Engineer: The target is an HD domain-containing protein from Eubacteriales, possibly just one domain of it. The site is a mostly helical surface, and the design facing it is a 63-residue minibinder.

Target sequence: MKWAFINHMERINELLGNLEQEEMKRDYPIAWERTHAASCAQVGRLLAQKRGVDLELAALACSLHDIGRWYTGLQGDHALRGEEPVRRFLESSSLKEEDKKAVVQAVIRHSEKGKVGSPLDEIVKDADVLDCYFHGDEISKPYHLARLKEVMGELNLES

Starting binder: GPTREERKRRAARAHERFAELKAALEELAEKEKSGTPEEVREAARKVKEANERLGEALEEVLQ

The predicted pose of the binder on its target:
């Protein structure tokens, strides 16, 4: 488990490093994409441990959730734009087809913070808002703030 | 379980590990641009270490 997580993060860092060499206008710098992928995967892994979900699957889905923004540089529709590149990324994995489909679903749905999906979908949405909180980002959208409050309560992070 | 004050300290430590991971990744990106191959390998090693320390801090928050 730990080795598999480390190996795919090395692959992600190589990919993002190559993309960073391309001069492209980006809504978020590649430096953020690297950081967010790595830390969000750790948050997702630990949420999966608490909720009884596959740890490796959760870490992978969390690490890849913004992949649609990596190749386009665009925040707009980045969850939906992630479908093709996440399928390409998963082609070389040893995951079962149903697990690959679950990761794809979690990626394309992760921006729907006001909706409840599968356990994996919810881990990705929760990890995303919690990761941004730990990085000091302002979280002002009502659905994001409500989600953050619920996950912080679950983890005993409230003051 | 942990006291309220200990929970706050664990959360603060986790926050610090997030910043450390970010700094390590920024250093790796800098070395990829202008460093030697050895400097890139060392920066990558530090990223792995920072990521592991973050995982440990997060695990502590949940325990």
């Amino acid at each position: 488990m730990k080795w598999a997580f480390i190996n795919h993060m090395e692959r992600i860092n190589e990919l993002l490093g190559n993309l960073e060499q391309e001069e492209m206008k980006r809504d978020y710098p590649i430096a953020w994409e690297r950081t967010h992928a790595a830390s969000c995967a750790q948050v997702g892994r630990l949420l999966a441990q608490k909720r009884g979900v596959d740890l490796e699957l959760a870490a992978l889905a969390c690490s890849l959730h913004d992949i649609g923004r990596w190749y386009t540089g665009l925040q707009g529709d980045h969850a939906l734009r992630g479908e093709e590149p996440v399928r390409r990324f998963l082609e070389s994995s040893s995951l079962k087809e149903e697990d690959k489909k679950a990761v794809v679903q979690a990626v394309i749905r992760h921006s729907e913070k006001g909706k409840v999906g599968s356990p994996l979908d919810e881990i990705v949405k929760d990890a995303d808002v919690l990761d941004c909180y730990f990085h000091g980002d302002e979280i002002s959208k009502p659905y994001h703030l409500a989600r953050l409050k619920e996950v912080m309560g679950e983890l005993n992070l409230e003051s | 379980g942990p006291t309220r004050e200990e929970r706050k300290r664990r959360a603060a430590r986790a926050h610090e590990r997030f910043a450390e991971l970010k700094a390590a990744l920024e250093e790796l990106a800098e070395k990829e641009k202008s460093g030697t191959p050895e400097e890139v390998r060392e920066a990558a090693r530090k990223v792995k270490e920072a990521n592991e320390r973050l995982g440990e801090a997060l695990e502590e928050v949940l325990q």

Analyst: Every structure and binding outcome discussed here is computed, not measured. Two binder helices lie against the site, and each trial makes one change to the best binder so far, which we call the incumbent.

Engineer: Take F18M, in helix 1. The binder's F18 rests against the target's S39, V43, D131, F134 and H135. How does the variant bind compared with the starting design?

Analyst: It is predicted to bind far more weakly, so F18 stays. Methionine still reaches the target's S39, F134 and H135 but loses V43 and D131, and contacts along binder helix 2 shift too. A slim, flexible chain probably cannot fill this space as a broad aromatic ring does.

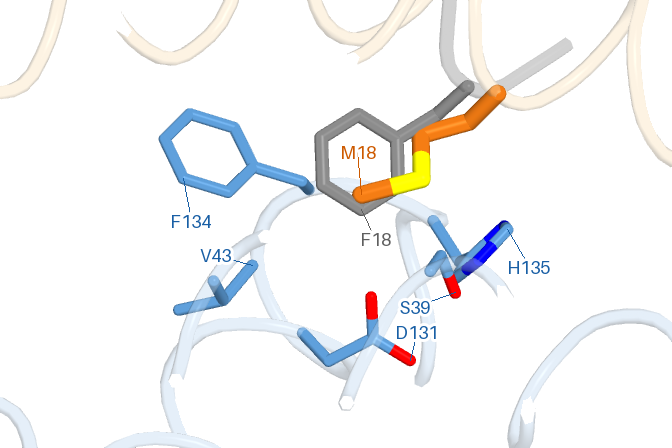
F18M, with the old side chain in gray, the new one in orange, and target residues S39, V43, D131, F134 and H135 in blue. Here and below, any dashes link polar atoms that lie close in one sampled model; the text follows the consensus of the predictions, so the two can differ.

Engineer: H15, in the same binder helix, lies against the target's Y133 and F134 and hydrogen-bonds to the backbone of F134. Is binding preserved with H15W?

Analyst: No, predicted binding is greatly reduced, and H15 stays. The variant cannot be placed reliably on the target, so its contacts are unknown. Tryptophan may be too large to sit where histidine makes that hydrogen bond.

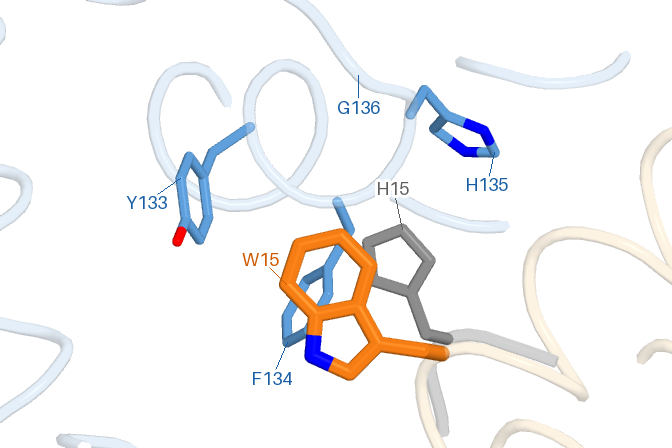
H15W, with target residues Y133, F134, H135 and G136.

Engineer: The binder's R4, early in helix 1, only grazes the target's S159. Is R4S likely to make the binder stickier?

Analyst: No, it is predicted to be less sticky, so R4 remains. Serine has no lasting contact with the target. Elsewhere, binder L58 gains target F134, while binder E52 stops packing against target K2. These contacts do not readily explain the drop, though losing a positive charge may contribute.

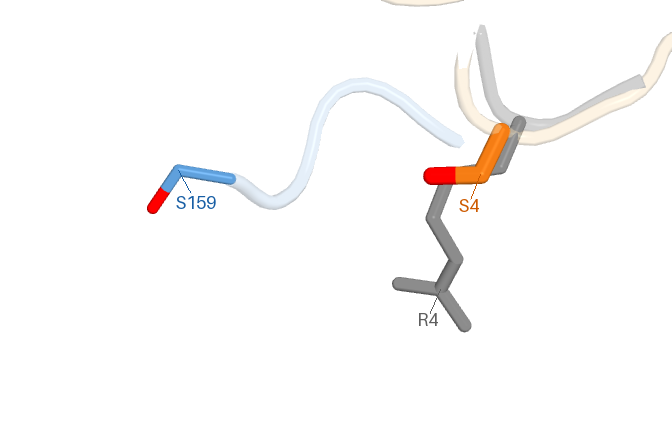
R4S, with target residue S159.

Engineer: A11, in binder helix 1, just brushes the target's F134 and L157. How does A11Y compare with the incumbent?

Analyst: Its computed binding is much weaker, and the change is dropped. Tyrosine lies against the target's Y133 and F134, but binder A14 loses target F134 and binder F18 loses target V43. The large, rigid ring seems to make its contacts at its neighbours' expense.

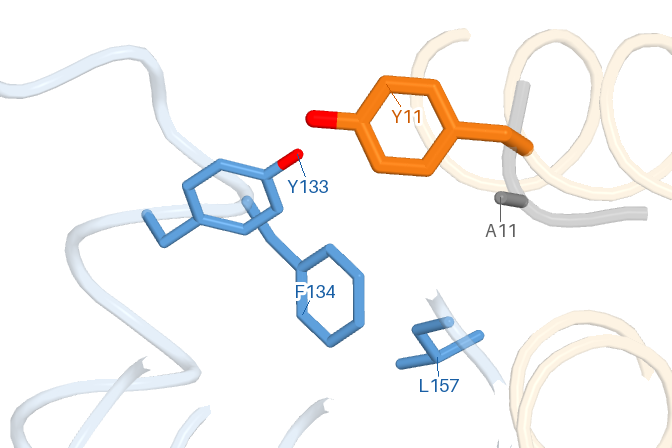
A11Y, with target residues Y133, F134 and L157.

Engineer: Near the end of helix 2, the binder's L62 leans on the target's L46 and K50. Does binding survive L62G?

Analyst: It is predicted to survive and improve, so this variant becomes the incumbent. The side-chain packing is gone, and the glycine backbone hydrogen-bonds to the target's K50. Glycine usually destabilizes the middle of a helix, but at the end its freedom may let the backbone turn toward the lysine at little cost.

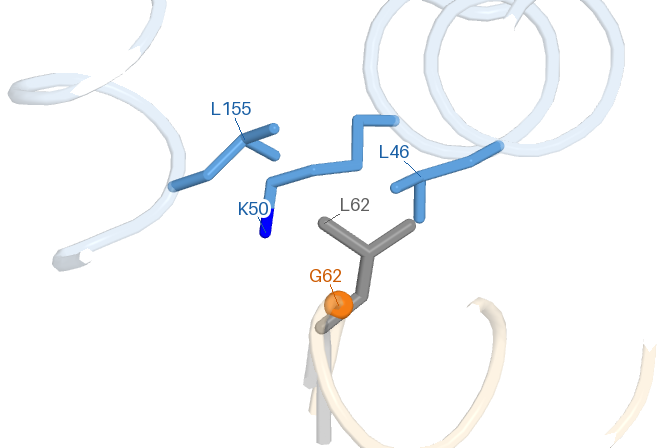
L62G, with target residues L46, K50 and L155.

Engineer: In helix 1, the binder's R7 lies against N156, in a target loop. Would R7F be stickier?

Analyst: No, it is expected to be less sticky, and R7 is kept. Phenylalanine touches the same target residue and adds no new partner. A hydrophobic ring may be a poorer neighbour than arginine for the polar amide of asparagine.

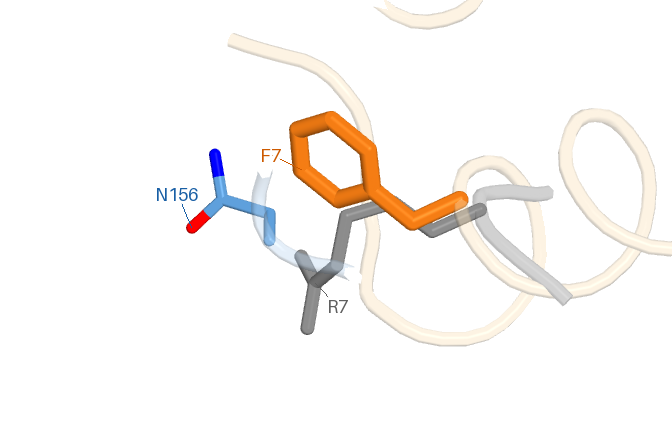
R7F, with target residue N156.

Engineer: The incumbent's L58, in helix 2, nestles among the target's Q42, V43, L46 and F134. Describe how the L58N variant binds by comparison.

Analyst: Far more weakly, by prediction, so L58 stays. No dependable bound arrangement emerges, which makes any explanation tentative. Leucine's partners here are mostly hydrophobic, and a shorter, polar asparagine would probably cover them poorly while giving up favorable contact with water.

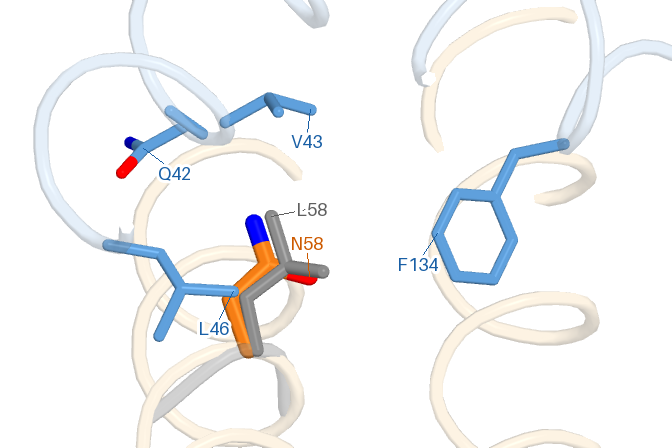
L58N laid onto the earlier design's pose, with target residues Q42, V43, L46 and F134.

Engineer: Back at binder R4, with its glancing contact to the target's S159, is binding preserved in R4K?

Analyst: Yes, modelled binding is essentially preserved, and the incumbent keeps R4. Like serine, lysine finds no stable partner, though binder K48 gains a salt bridge to target E10. Since lysine is tolerated and serine fares worse, a long, positively charged side chain may matter here more than any direct contact.

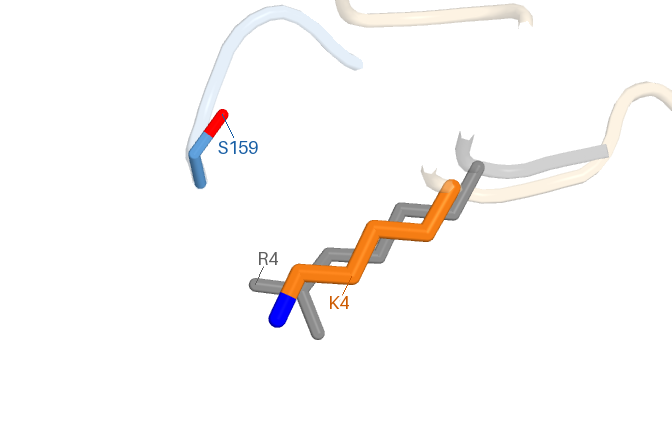
R4K, with target residue S159.

Engineer: In the incumbent, F18 contacts the target's S39, V43, F134 and H135. Is F18A likely to add stickiness?

Analyst: No, the variant is predicted to be far less sticky and is set aside. Alanine only skims the target's F134 and H135, probably leaving a hollow where the ring sits. Together with F18M, this suggests that the position needs phenylalanine's size and shape as well as its hydrophobicity.

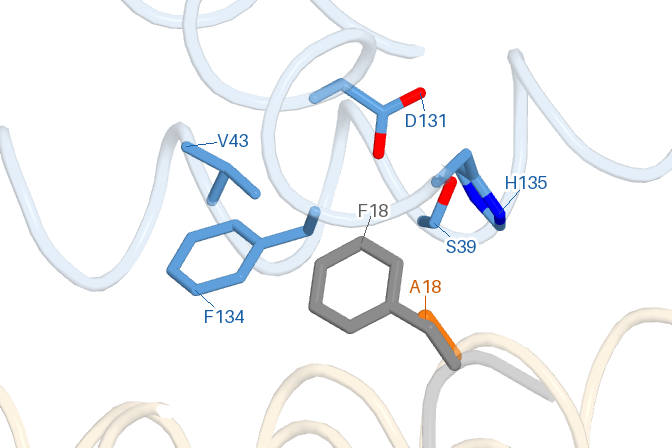
F18A, with target residues S39, V43, D131, F134 and H135.

Engineer: Farther along helix 1, the binder's L25 sits against the target's R34 and T35. How does L25F bind relative to the incumbent?

Analyst: It is predicted to bind more tightly, and the new incumbent carries L25F+L62G. The ring keeps both partners and also reaches the target's N13 and A38. Binder K22 picks up target W32, although binder N51 stops packing against target Q42. There appears to be room here for a larger side chain to cover more of the target's helical surface.

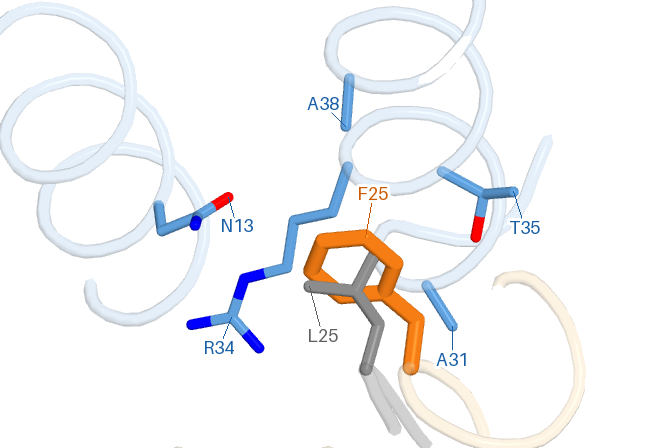
L25F, with target residues N13, A31, R34, T35 and A38.

Engineer: The binder's R7 still rests on the target's N156. Does binding hold up with R7Q?

Analyst: Yes, computed binding is about the same, and R7 stays. Glutamine hardly reaches the target's N156, and binder H15 loses its hydrogen bond to target F134 without evident cost. Set beside R7F, this suggests that position 7 prefers a polar side chain but need not be charged.

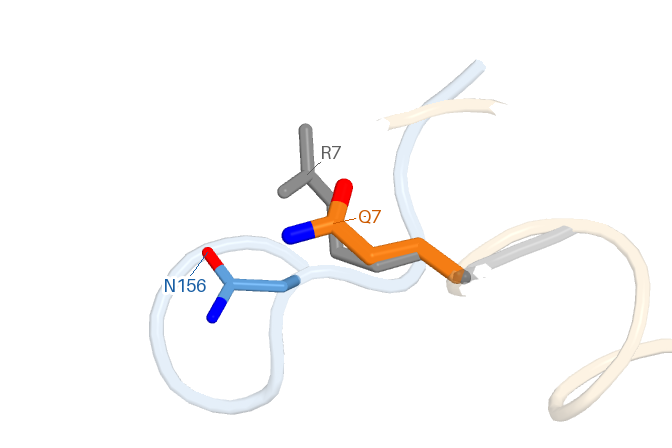
R7Q, with target residue N156.

Engineer: K22, in binder helix 1, now stretches along the target's W32 and T35. Should K22I make the binder stickier?

Analyst: No, the prediction is much less sticky, so K22 remains. Isoleucine keeps the target's T35 but trades W32 for H135, and binder F18 loses target V43. A shorter, branched, uncharged side chain may lack the reach toward the tryptophan and disturb the seating of F18, one helical turn away.

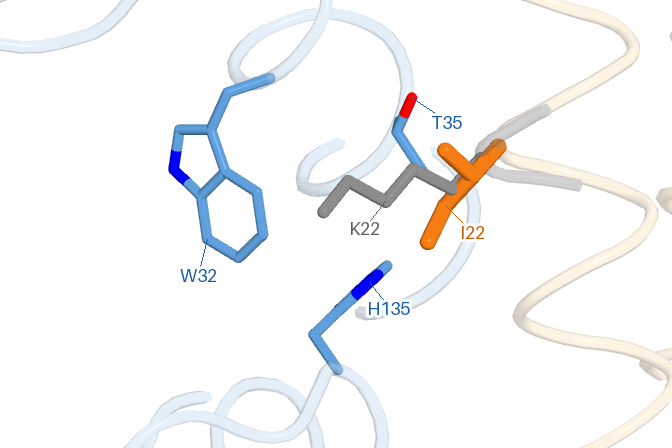
K22I, with target residues W32, T35 and H135.

Engineer: Late in helix 1, the binder's E32 forms a salt bridge with the target's R34. How does E32Q compare with the incumbent?

Analyst: Its modelled binding is far weaker, and E32 is retained. Glutamine makes only faint contact with the target's E20 and R34, and binder F25 loses target N13. Glutamine is nearly the same size as glutamate, so the missing negative charge is the likeliest cause.

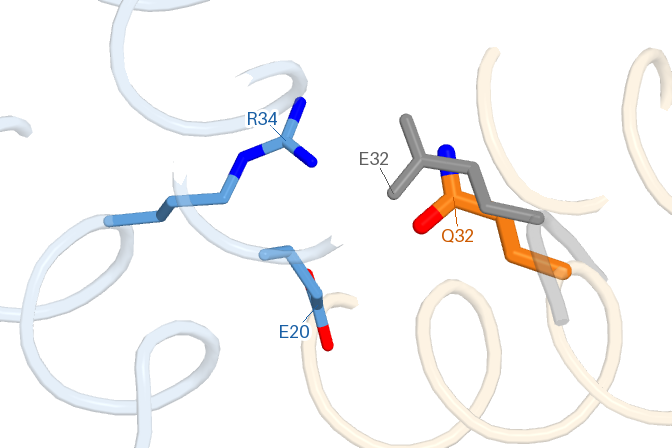
E32Q, with target residues E20 and R34.

Engineer: Return to the binder's A11, which scarcely meets the target's F134 and L157. Is binding preserved with A11L?

Analyst: Yes, it is predicted to be essentially preserved, and the incumbent keeps alanine. Leucine settles against both target residues, while binder L54 loses target S39. It seems easier to accommodate than the bulkier tyrosine, though that comparison spans different incumbents, and its added contact brings no net gain.

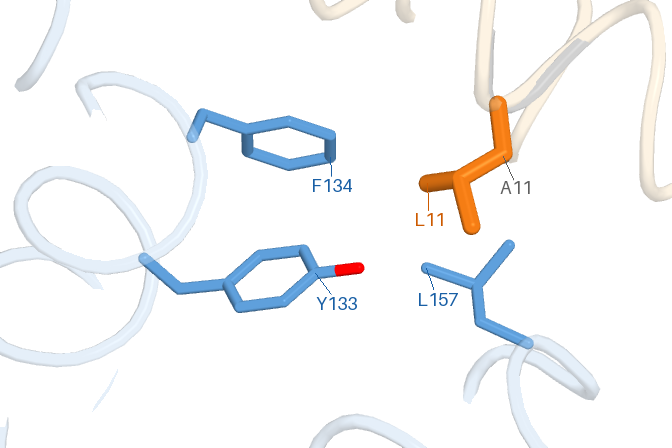
A11L, with target residues Y133, F134 and L157.

Engineer: L28, in binder helix 1, lightly touches the target's R34. Is L28Y likely to be stickier?

Analyst: No, expected stickiness is about unchanged, so L28 stays. Tyrosine makes fuller contact with the target's R34, but binder F25 loses target N13. The gain and the loss may cancel.

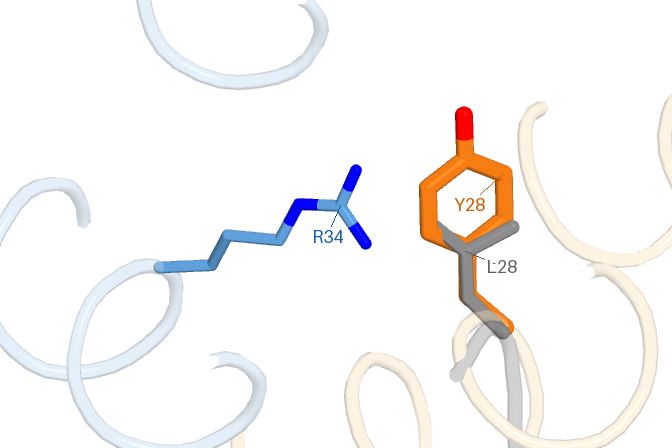
L28Y, with target residue R34.

Engineer: Consider the binder's K22 again, against the target's W32 and T35. Describe how K22R binds.

Analyst: It is predicted to bind much as the incumbent does, and is not carried forward. Arginine keeps both contacts and adds a salt bridge to the target's D137, while binder L54 loses target S39. Given K22I, a long, positively charged side chain appears to suit this spot, with no clear benefit from the extra bridge.

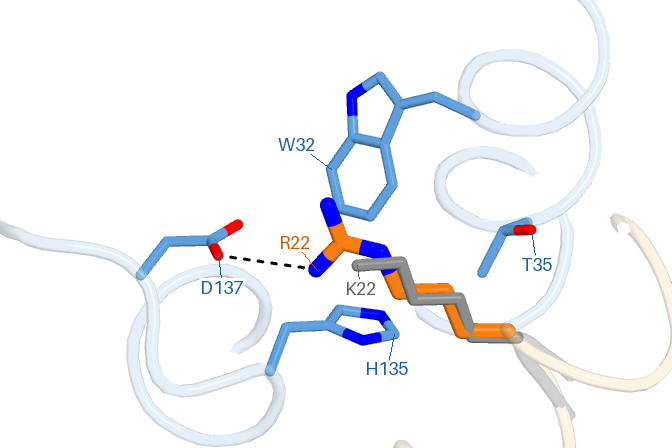
K22R, with target residues W32, T35, H135 and D137.

Engineer: E32M replaces the binder glutamate that pairs with the target's R34. Is binding preserved?

Analyst: No, computed binding falls sharply, and E32 stays. The variant's placement is too uncertain to describe its contacts. With both a polar and a hydrophobic neutral replacement faring badly, the charge pairing is probably what counts.

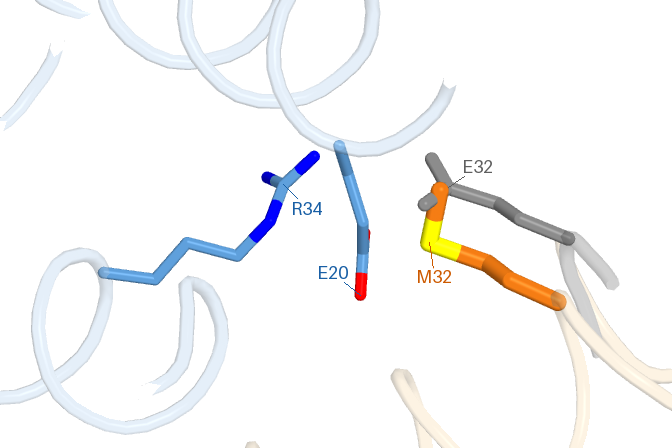
E32M, with target residues E20 and R34.

Engineer: In helix 2, the binder's L54 lies against the target's S39. Would L54Q make the binder stickier?

Analyst: No, predicted stickiness is about the same, and the incumbent stands. Glutamine hydrogen-bonds to the target's S39 and touches both S39 and Q42. However, binder N51 loses a hydrogen bond to target Q42, and binder F25 loses target N13. This polar patch seems to accept either side chain, perhaps because one hydrogen bond merely replaces another.

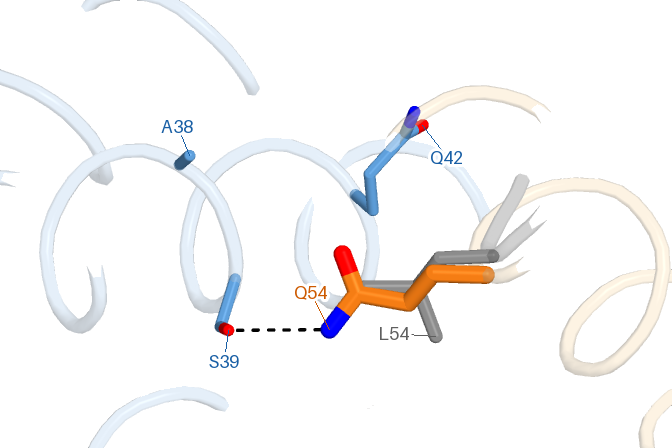
L54Q, with target residues A38, S39 and Q42.

Engineer: Which design ranks best overall?

Analyst: The one carrying L25F+L62G. It is predicted to bind far better than the start, and its interface is modelled with confidence.

Its sequence: GPTREERKRRAARAHERFAELKAAFEELAEKEKSGTPEEVREAARKVKEANERLGEALEEVGQ

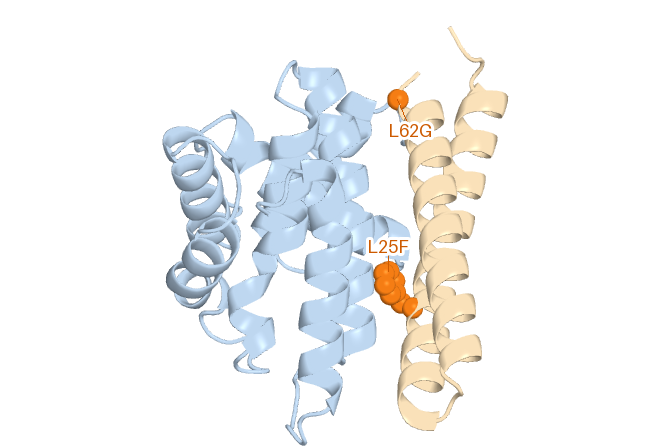
The whole complex, with the target in pale blue, the binder in pale orange and the L25F+L62G positions as orange spheres.

Engineer: What does this target want from a binder?

Analyst: The predictions favor a well-filled hydrophobic centre. That means phenylalanine at binder position 18, against the target's S39, V43, F134 and H135, and leucine at 58, against the target's V43 and L46. They prefer phenylalanine to leucine at binder position 25, over the target's R34, T35 and A38.

Around that centre they favor binder histidine at 15 beside target F134, a negative charge at 32 opposite target R34, lysine or arginine at 22 along target W32, and glycine at 62 with its backbone near target K50. At the binder's edge, they lean toward a positive residue at 4 and a polar one at 7. Binder positions 11, 28 and 54 tolerate leucine, tyrosine and glutamine respectively, but those added contacts bring no predicted gain.

In the binder, the predictions argue against shrinking F18, putting a small polar residue at 58, neutralizing E32, placing isoleucine at 22, or crowding the target's Y133 and F134 with bulky rings at 11 or 15.